# Reshaping an antibody Fv against a histidine kinase

The starting design is an antibody Fv that sits with both variable domains against a histidine kinase from Verrucomicrobiota, whose sequence here may represent just one domain.

Starting design: VH: DVQLQESGPSLVKPSQTLSLTCSVTGDSLTNDDWSWIRKFPGNRLEYMGFVSIQGITVYNPSLKSRISITRDTSKNQYYLDLNSVTTEDTATYYCANYLLEYWGQGTLVTVSA VL: DIVLTQSPATLSVTPGNSVSLSCRASQSVGDLLHWYQQKSHESPRLLIKYANELESGIPSRFSGSGSGTDFTLSINSVETEDFGMYFCQQPHVRRNTFGGGTKLEIK

Target: MKVSVSQLLAEKKPQIFSIHAQASVMEAVKEMNERRIGSLLIIDDGKLVGIFTERDVLCRVVVLGISAESTTVGEVMSKNIDTFHPDVTIDSAMAHMTETRHRHVPVVEGDEILGLVSIGDITRYLSRNAENEARNLLNYFTGTYHDS

The two are predicted to dock like this:
């Protein structure tokens, strides 16, 4: 039985930042810059409707010469977003994020936003488990309880 | 040093709303996510839910229809409302940060006619 | 839901002796299991994270082991200040669950 994204979310502060779809691109860019984050969840009427990323700023605003002050994030956001159900396993989440090249994926159930999982979160967990497994094998073969 | 202090009534009548306040000192509410936990007679602990720094709430499904967690960042306080209480809600209520590293002292709330 | 079963419910020990407390999960939790101590009239105190990582400020006589479903908290040479309740906890964004506790008491 494998650990789920819901269990992983409980082990980090959920750094989920959101903004209304009616907010200007400039407001969103300022928020992302002030918090040193690369994405915002876009909320409209209390529902997750999209994600707005640094890539969206580059590809949908700057390259196209669109005014950041007069354009809303709702007009330029990514609407085809991946989400994970809370029960998705860490292994499945990592495989999906690697295939799609999404570094951050919201965990949602219905209208409820539970958190945001990242490749870094998954990697940190897997790394720690690998270290513990190696220690367990070392203790087994040496017969030493703790050699630290 | 982060300190949490629960406050509110020690006695609530059945069918009423249990309302508690957690006052946080030594850190801003906007620097963490904040939880409520309760301990029943007999030492069973139950996680109730949290409110995030962005104001998103997540609740234990067993309480979802009755629980509300809110906050007031200007007062550096967050709140628990538990509706329609019964004697089975008699417990010591704790506030804590999201990772459950810092806990308040707890406040006993008795639900009795 | 993941159920954590702690045993024994009560453990009587003479100070100076060593003890082990058990926590069993109904399904694998990997290393995502934490241990708390709660003394009489005090709030819970985090002892161990991730099954075996001793929290800062916790005496080295405490240690944790296990992964998956079976976990152990060990106290080497119990001191009088160690008596109280011990809880294991598994993290989950909605359903953080705690074991039923083991009461450590003086023999």
């Amino acid at each position: 039985m494998k650990v789920s994204v819901s269990q992983l979310l409980a082990e980090k502060k959920p750094q989920i930042f959101s903004i209304h779809a009616q907010a200007s691109v400039m407001e969103a860019v300022k928020e992302m810059n002030e918090r040193r984050i690369g994405s915002l969840l876009i909320i409209d009427d209390g529902k997750l409707v999209g994600i707005f990323t640094e890539r969206d700023v580059l590809c949908r605003v700057v390259v196209l010469g669109i005014s950041a002050e007069s354009t809303t994030v709702g007009e330029v956001m990514s609407k085809n977003i991946d989400t994970f159900h809370p029960d998705v396993t860490i292994d499945s989440a990592m495989a999906h994020m690697t295939e799609t090249r999404h570094r951050h994926v919201p965990v949602v159930e219905g209208d409820e936003i539970l958190g945001l999982v990242s490749i870094g979160d998954i990697t940190r967990y897997l790394s720690r488990n690998a270290e513990n497994e190696a220690r367990n094998l070392l203790n087994y073969f040496t017969g030493t309880y703790h050699d630290s | 040093d982060v300190q949490l202090q629960e406050s509110g009534p020690s006695l609530v009548k059945p069918s009423q709303t249990l309302s508690l306040t957690c006052s946080v000192t030594g850190d801003s509410l906007t620097n963490d996510d904040w939880s409520w936990i309760r301990k029943f007679p007999g030492n069973r602990l139950e996680y109730m839910g949290f409110v995030s720094i962005q104001g998103i709430t997540v609740y234990n499904p067993s309480l979802k229809s009755r629980i509300s967690i809110t906050r007031d960042t200007s007062k550096n306080q967050y709140y628990l409302d538990l509706n329609s209480v019964t004697t089975e809600d008699t417990a010591t209520y704790y506030c804590a940060n999201y990772l459950l590293e810092y806990w308040g002292q707890g406040t006993l709330v008795t639900v009795s006619a | 839901d993941i159920v954590l079963t702690q045993s024994p419910a009560t453990l009587s020990v003479t100070p100076g002796n060593s003890v082990s407390l058990s926590c069993r999960a109904s399904q694998s939790v990997g290393d995502l299991l934490h241990w708390y101590q709660q003394k009489s009239h005090e709030s819970p105190r985090l002892l161990i994270k991730y099954a075996n990582e001793l929290e800062s400020g916790i005496p080295s006589r405490f240690s944790g082991s296990g992964s998956g479903t079976d976990f152990t908290l060990s106290i080497n040479s119990v001191e009088t200040e160690d008596f109280g309740m011990y809880f294991c906890q598994q993290p989950h964004v909605r359903r953080n669950t705690f074991g039923g506790g083991t009461k450590l008491e003086i023999k």

All structures and effects on binding are computed, and none has been tested experimentally. Binder residues carry H: or L: for the heavy or light chain, target residues have no prefix, and numbering is sequential along each chain.

The heavy chain covers the stretch from Leu9 to Phe17, with H:Tyr98 of CDR-H3 lying along much of it. The light chain meets helical surfaces around Ser6, Glu11 and Arg128, while its CDR-L3 also reaches Glu109 and Leu114. Each mutant is built on the best design so far, the baseline, and compared with it.

## Glycine in place of L:Ser28, glutamate in place of L:Gln90

For this variant, the predicted binding affinity declines sharply. Both original residues only graze Gln7, and the mutant has no reliable pose, so contacts explain little. A more flexible CDR-L1 or an awkward charge at the base of CDR-L3 could be responsible.

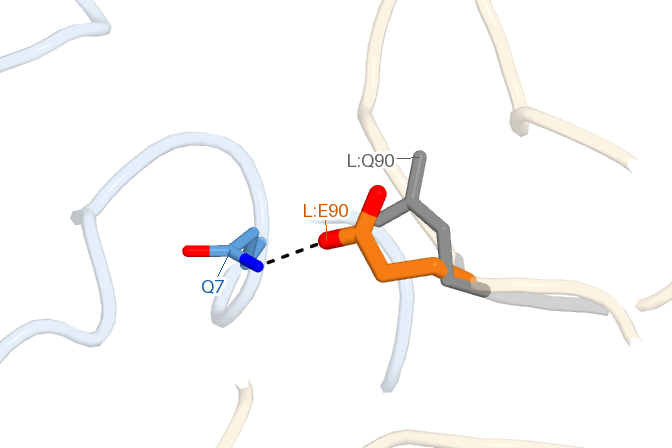
Glutamate (orange) in place of L:Gln90 (gray), with the target's Gln7 in blue. The close-ups each come from a single predicted structure, whose polar contacts are dashed; a bond that most other predictions lack is treated as absent in the text.

## Histidine in place of L:Tyr50, tyrosine in place of L:Arg94

For this binder, the two swaps are predicted to help binding. L:His50 does the tyrosine's job with a smaller ring, hydrogen bonding to Glu11 and resting against Glu11 and Arg128. L:Tyr94 trades salt bridges with Glu109 and Glu112 for a hydrogen bond to Glu109, and its ring may better suit the retained hydrophobic contact with Leu114.

Nearby, L:His92 gains a hydrogen bond to Ser6, L:His34 loses one to Glu11, and L:Pro91 leaves Ala10 and Glu11. Neither swap can be credited alone, and both enter the baseline.

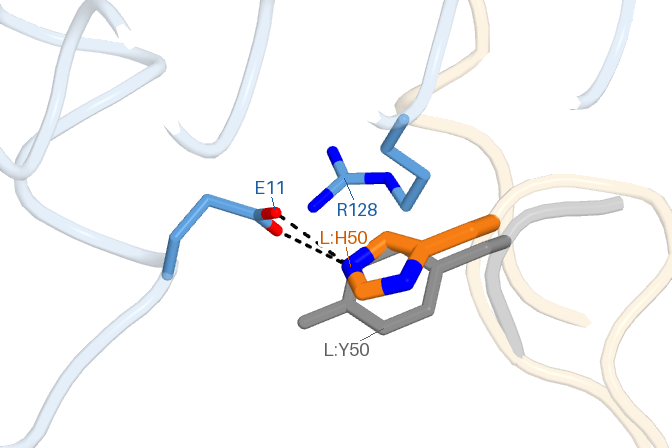
Histidine in place of L:Tyr50, with the target's Glu11 and Arg128.

## Valine in place of L:Gly30, tryptophan in place of L:His50

Our model suggests that these swaps severely hinder recognition of the target. L:Gly30 just brushes Val3 and Tyr125, while L:His50 bonds to Glu11. Both replacements add bulk, so crowding may be why no convincing complex emerges.

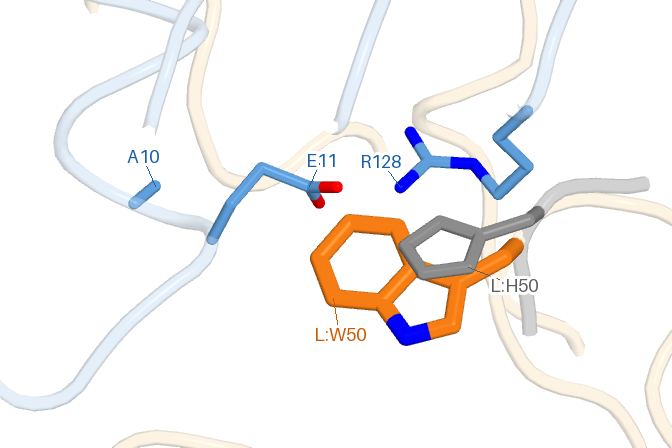
Tryptophan in place of L:His50, overlaid on the baseline pose beside Ala10, Glu11 and Arg128.

## Arginine in place of H:Asp33, proline in place of L:Tyr94

With this change, the binder's modeled hold on the target is much looser, and its placement is uncertain. H:Asp33 lies against Pro14, where arginine would bring positive charge near Lys12 and Lys13. Proline cannot supply the tyrosine's hydrogen bond to Glu109 and may distort CDR-L3.

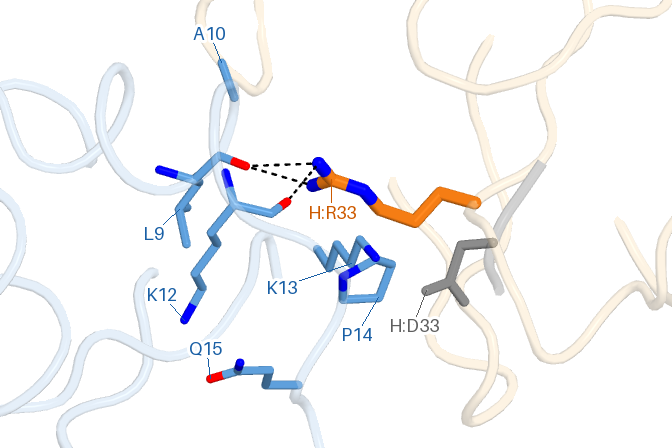
Arginine in place of H:Asp33, with target residues including Lys12, Lys13 and Pro14.

## Serine in place of H:Asp32, alanine in place of L:Gly30

This mutant is predicted to bind the target far worse. In the baseline, H:Asp32 forms a salt bridge with Lys13, which neutral serine cannot replace. Alanine may also disfavor a backbone shape that glycine allows, though there is no dependable pose to confirm either idea.

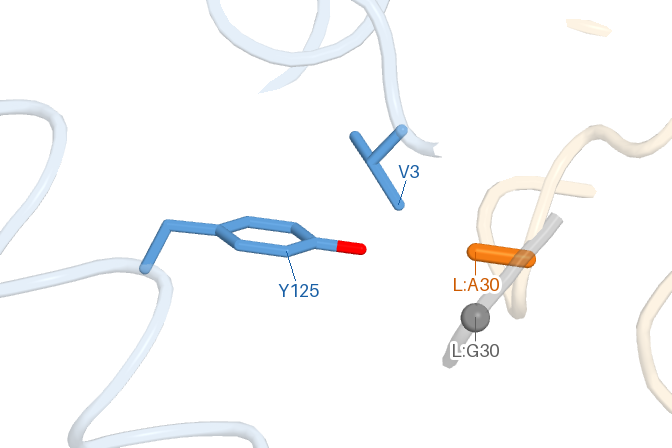
Alanine in place of L:Gly30, with the target's Val3 and Tyr125.

## Glutamate in place of H:Asp32, histidine in place of H:Gln54

For this variant, the computed affinity drops steeply. Glutamate keeps the charge, but its extra length may spoil the pairing with Lys13. Histidine puts a rigid ring where a flexible glutamine leans on Phe17. The mutant cannot be placed reliably, so either could be at fault.

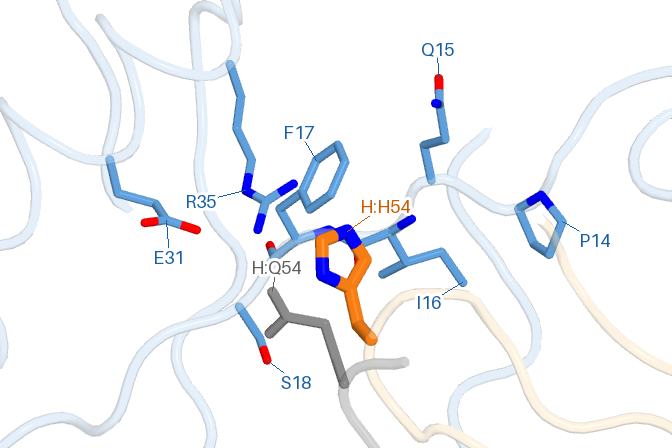
Histidine in place of H:Gln54, overlaid on the baseline pose near Ile16, Phe17 and Ser18.

## Asparagine in place of H:Gln54 and of L:Asp31

For this binder, the two asparagines are expected to hinder binding greatly. L:Asp31 makes a salt bridge with Arg128 and a hydrogen bond to Asn132, and an amide forfeits the charge pairing. The heavy-chain swap shortens the side chain touching Phe17. No trustworthy pose results.

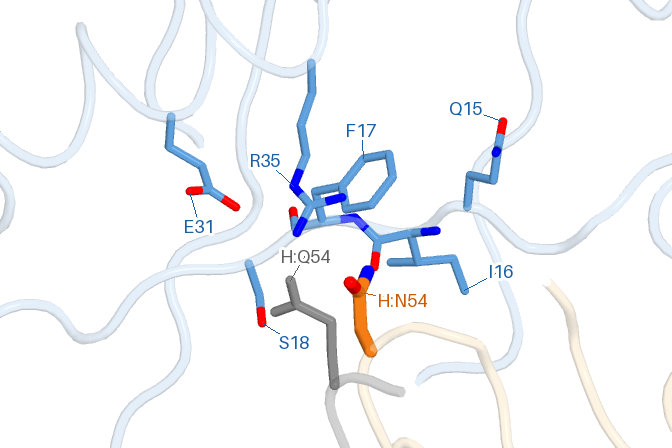
Asparagine in place of H:Gln54, superimposed on the baseline pose near Ile16, Phe17 and Ser18.

## Phenylalanine in place of H:Tyr98, tyrosine in place of L:Leu32

Our model suggests that this pair strongly impairs recognition, leaving no well-defined complex. H:Tyr98 lies against Ala10, Lys12, Lys13 and Pro14 and hydrogen bonds to the Leu9 backbone. Phenylalanine keeps the ring but lacks the hydroxyl. L:Leu32 fits among Gln7, Glu11 and Tyr125, where tyrosine may be too large.

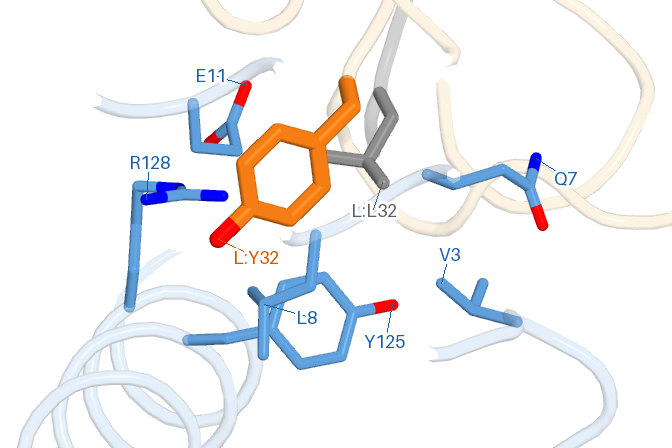
Tyrosine in place of L:Leu32, overlaid on the baseline pose among Val3, Gln7, Glu11 and Tyr125.

## Arginine in place of H:Tyr98, aspartate in place of L:Leu32

The predicted effect of this change is a far looser hold on the target. Arginine replaces an aromatic ring with positive charge beside Lys12 and Lys13, and aspartate puts negative charge beside Glu11. Repulsion is plausible at both sites, although the mutant's pose is unresolved.

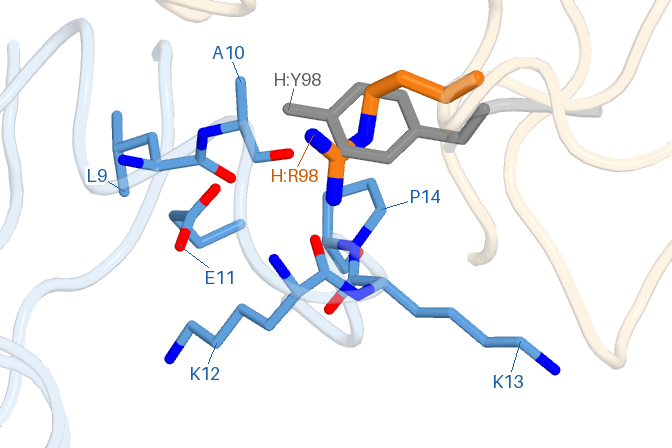
Arginine in place of H:Tyr98, superimposed on the baseline pose along Leu9 to Pro14.

## Phenylalanine in place of H:Leu99 and of L:Tyr94

The double phenylalanine mutant is predicted to bind about as well as the baseline. H:Phe99 extends the leucine's contact with Lys12 to Glu11 and Lys13. L:Phe94 loses the hydrogen bond to Glu109 but keeps Leu114 and reaches Pro86.

Elsewhere, hydrogen bonds form to the backbones of Lys12 and Ile16, while H:Asn31 releases Lys13 and H:Val58 leaves Leu114. Gains and losses seem to cancel, and neither swap is kept.

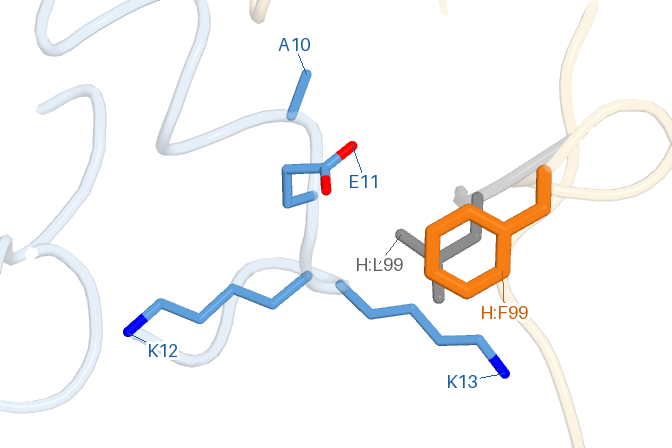
Phenylalanine in place of H:Leu99, with the target's Ala10 to Lys13.

## Arginine in place of H:Thr57, aspartate in place of L:His92

For this variant, the predicted binding affinity improves. L:Asp92 preserves the hydrogen bond to Ser6 and adds contact with Gln7. These residues lie near the start of a helix, generally a favorable setting for a short carboxylate. Neither H:Thr57 nor H:Arg57 touches the target consistently here, though a longer-range charge effect is possible.

H:Asp33 picks up Lys13 and L:Tyr94 picks up Pro86, while H:Gln54 leaves Phe17 and H:Ile56 leaves Ile16. Both swaps join the baseline.

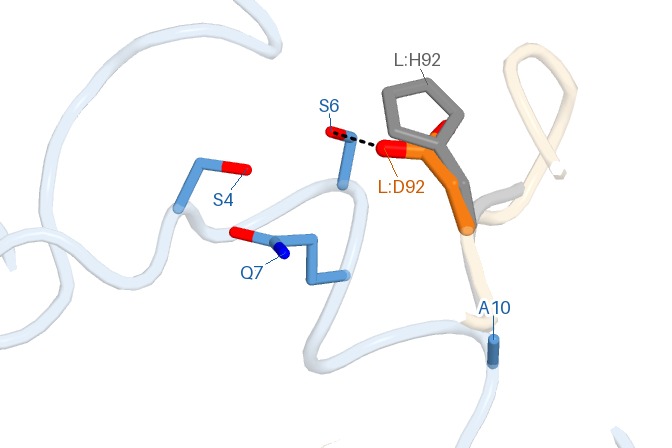
Aspartate in place of L:His92, with the target's Ser4, Ser6, Gln7 and Ala10.

## Tyrosine in place of L:Leu32, methionine in place of L:Arg95

For this binder, these swaps greatly hinder modeled binding, and no credible pose remains. In the current baseline, L:Arg95 hydrogen bonds to Ser6 and pairs with Asp87, roles methionine cannot fill. L:Tyr32 has now appeared in two large losses, which suggests, without isolating the cause, that the space by Val3 and Tyr125 suits leucine better.

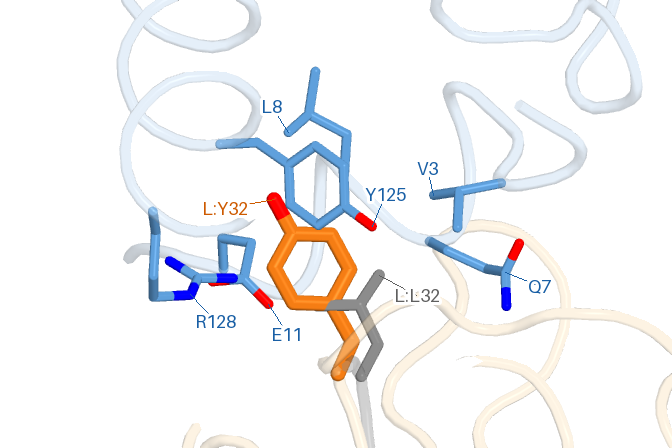
Tyrosine in place of L:Leu32, laid over the baseline pose with Val3, Gln7, Glu11 and Tyr125.

## Leucine in place of H:Tyr98, glutamate in place of L:Asp92

Our model suggests that this combination badly weakens recognition. Leucine has neither the flat ring that lies along Lys12 to Pro14 nor a hydroxyl for the Leu9 backbone. Glutamate may overshoot Ser6. With the complex poorly defined, both explanations remain inferences.

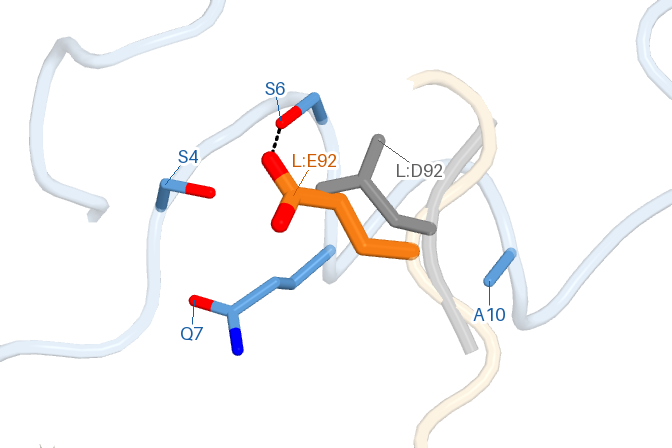
Glutamate in place of L:Asp92, with the target's Ser4, Ser6, Gln7 and Ala10.

## Leucine in place of H:Phe50, tyrosine in place of L:Val93

After this change, the computed hold on the target is much looser. L:Tyr93 keeps the backbone-to-backbone hydrogen bond with Ser6, still touches Leu9 and Leu114, and even adds a bond to the Leu114 backbone. However, the valine's packing against Ser6 disappears, and H:Asp33 leaves Lys13.

These modest differences hardly explain so large a drop. The tyrosine may strain the fit, or H:Phe50 may support the binding loops, though neither it nor its replacement steadily contacts the target.

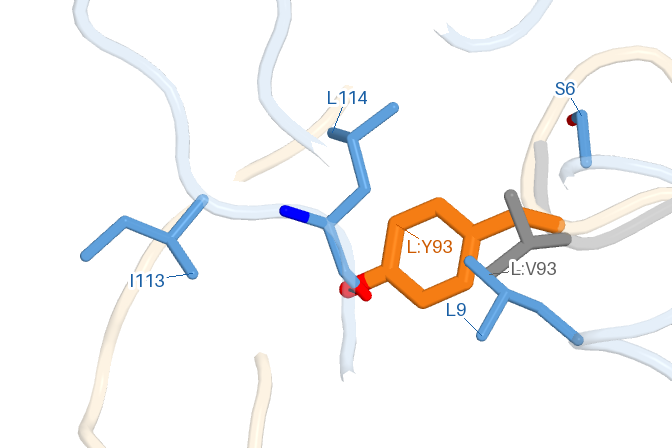
Tyrosine in place of L:Val93, with the target's Ser6, Leu9, Ile113 and Leu114.

## Asparagine in place of H:Gln54, isoleucine in place of L:Val29

This mutant is predicted to bind the target better. Where H:Gln54 simply rests on Ile16, the shorter asparagine also hydrogen bonds to its backbone and to Ser18. L:Ile29 stays peripheral, skimming Tyr125 as well as Val3 and Gln7, while L:Leu32 loses touch with Gln7.

The new hydrogen bonds are a plausible source of the gain, though isoleucine may contribute, and both swaps are kept. Since H:Asn54 is accommodated here, the earlier double asparagine mutant probably suffered from losing L:Asp31, although its baseline was different.

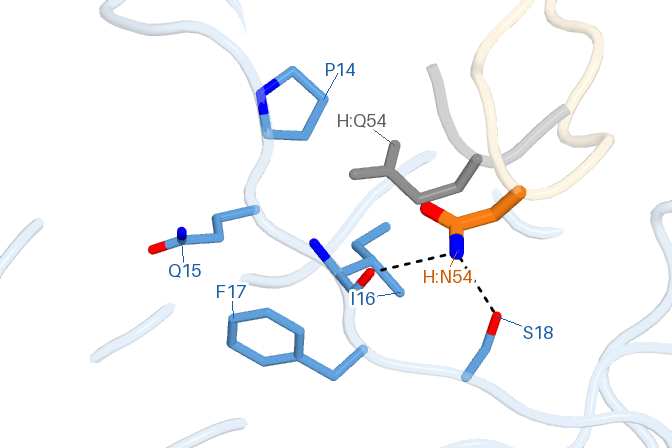
Asparagine in place of H:Gln54, with the target's Pro14 to Ser18.

## The final design and what this target wants

That last mutant is the best overall, with a confidently modeled interface and far better predicted binding than the start. It carries H:Asn54, H:Arg57, L:Ile29, L:His50, L:Asp92 and L:Tyr94. In the final model, H:Arg57 forms a salt bridge with Asp45 that is not evident when the swap first enters.

Final design: VH: DVQLQESGPSLVKPSQTLSLTCSVTGDSLTNDDWSWIRKFPGNRLEYMGFVSINGIRVYNPSLKSRISITRDTSKNQYYLDLNSVTTEDTATYYCANYLLEYWGQGTLVTVSA VL: DIVLTQSPATLSVTPGNSVSLSCRASQSIGDLLHWYQQKSHESPRLLIKHANELESGIPSRFSGSGSGTDFTLSINSVETEDFGMYFCQQPDVYRNTFGGGTKLEIK

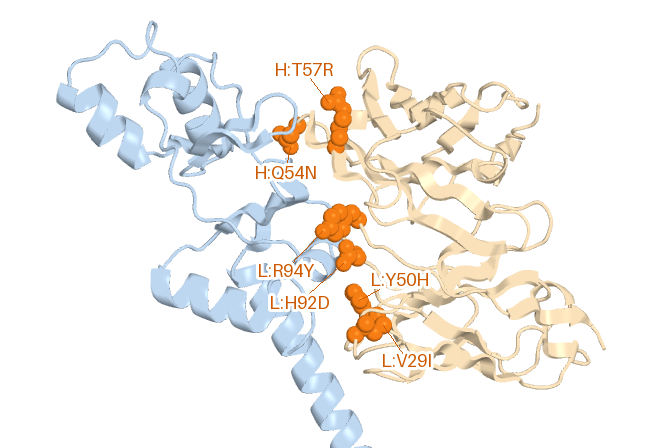
The whole final complex, with the target pale blue, the binder pale orange and side chains that differ from the start as orange spheres.

The predictions favor a hydroxyl-bearing aromatic ring at H:Tyr98 for the stretch from Leu9 to Pro14. They also favor modest aliphatic side chains at L:Leu32, against Val3 and Tyr125, and at L:Val93, against Leu9 and Leu114. Around these sit complementary charges, with H:Asp32 near Lys13, L:Asp31 at Arg128 and L:Arg95 at Asp87.

Predicted gains accompany polar side chains of suitable reach: H:Asn54 for Ile16 and Ser18, L:His50 for Glu11, L:Asp92 for Ser6 and L:Tyr94 for Glu109, although phenylalanine may serve at that last position. The models disfavor extra bulk at L:Gly30, L:Leu32 and L:Val93, tryptophan in place of L:His50, and like charges beside Glu11, Lys12 or Lys13. Because every swap comes with a partner, each single-position preference remains an inference.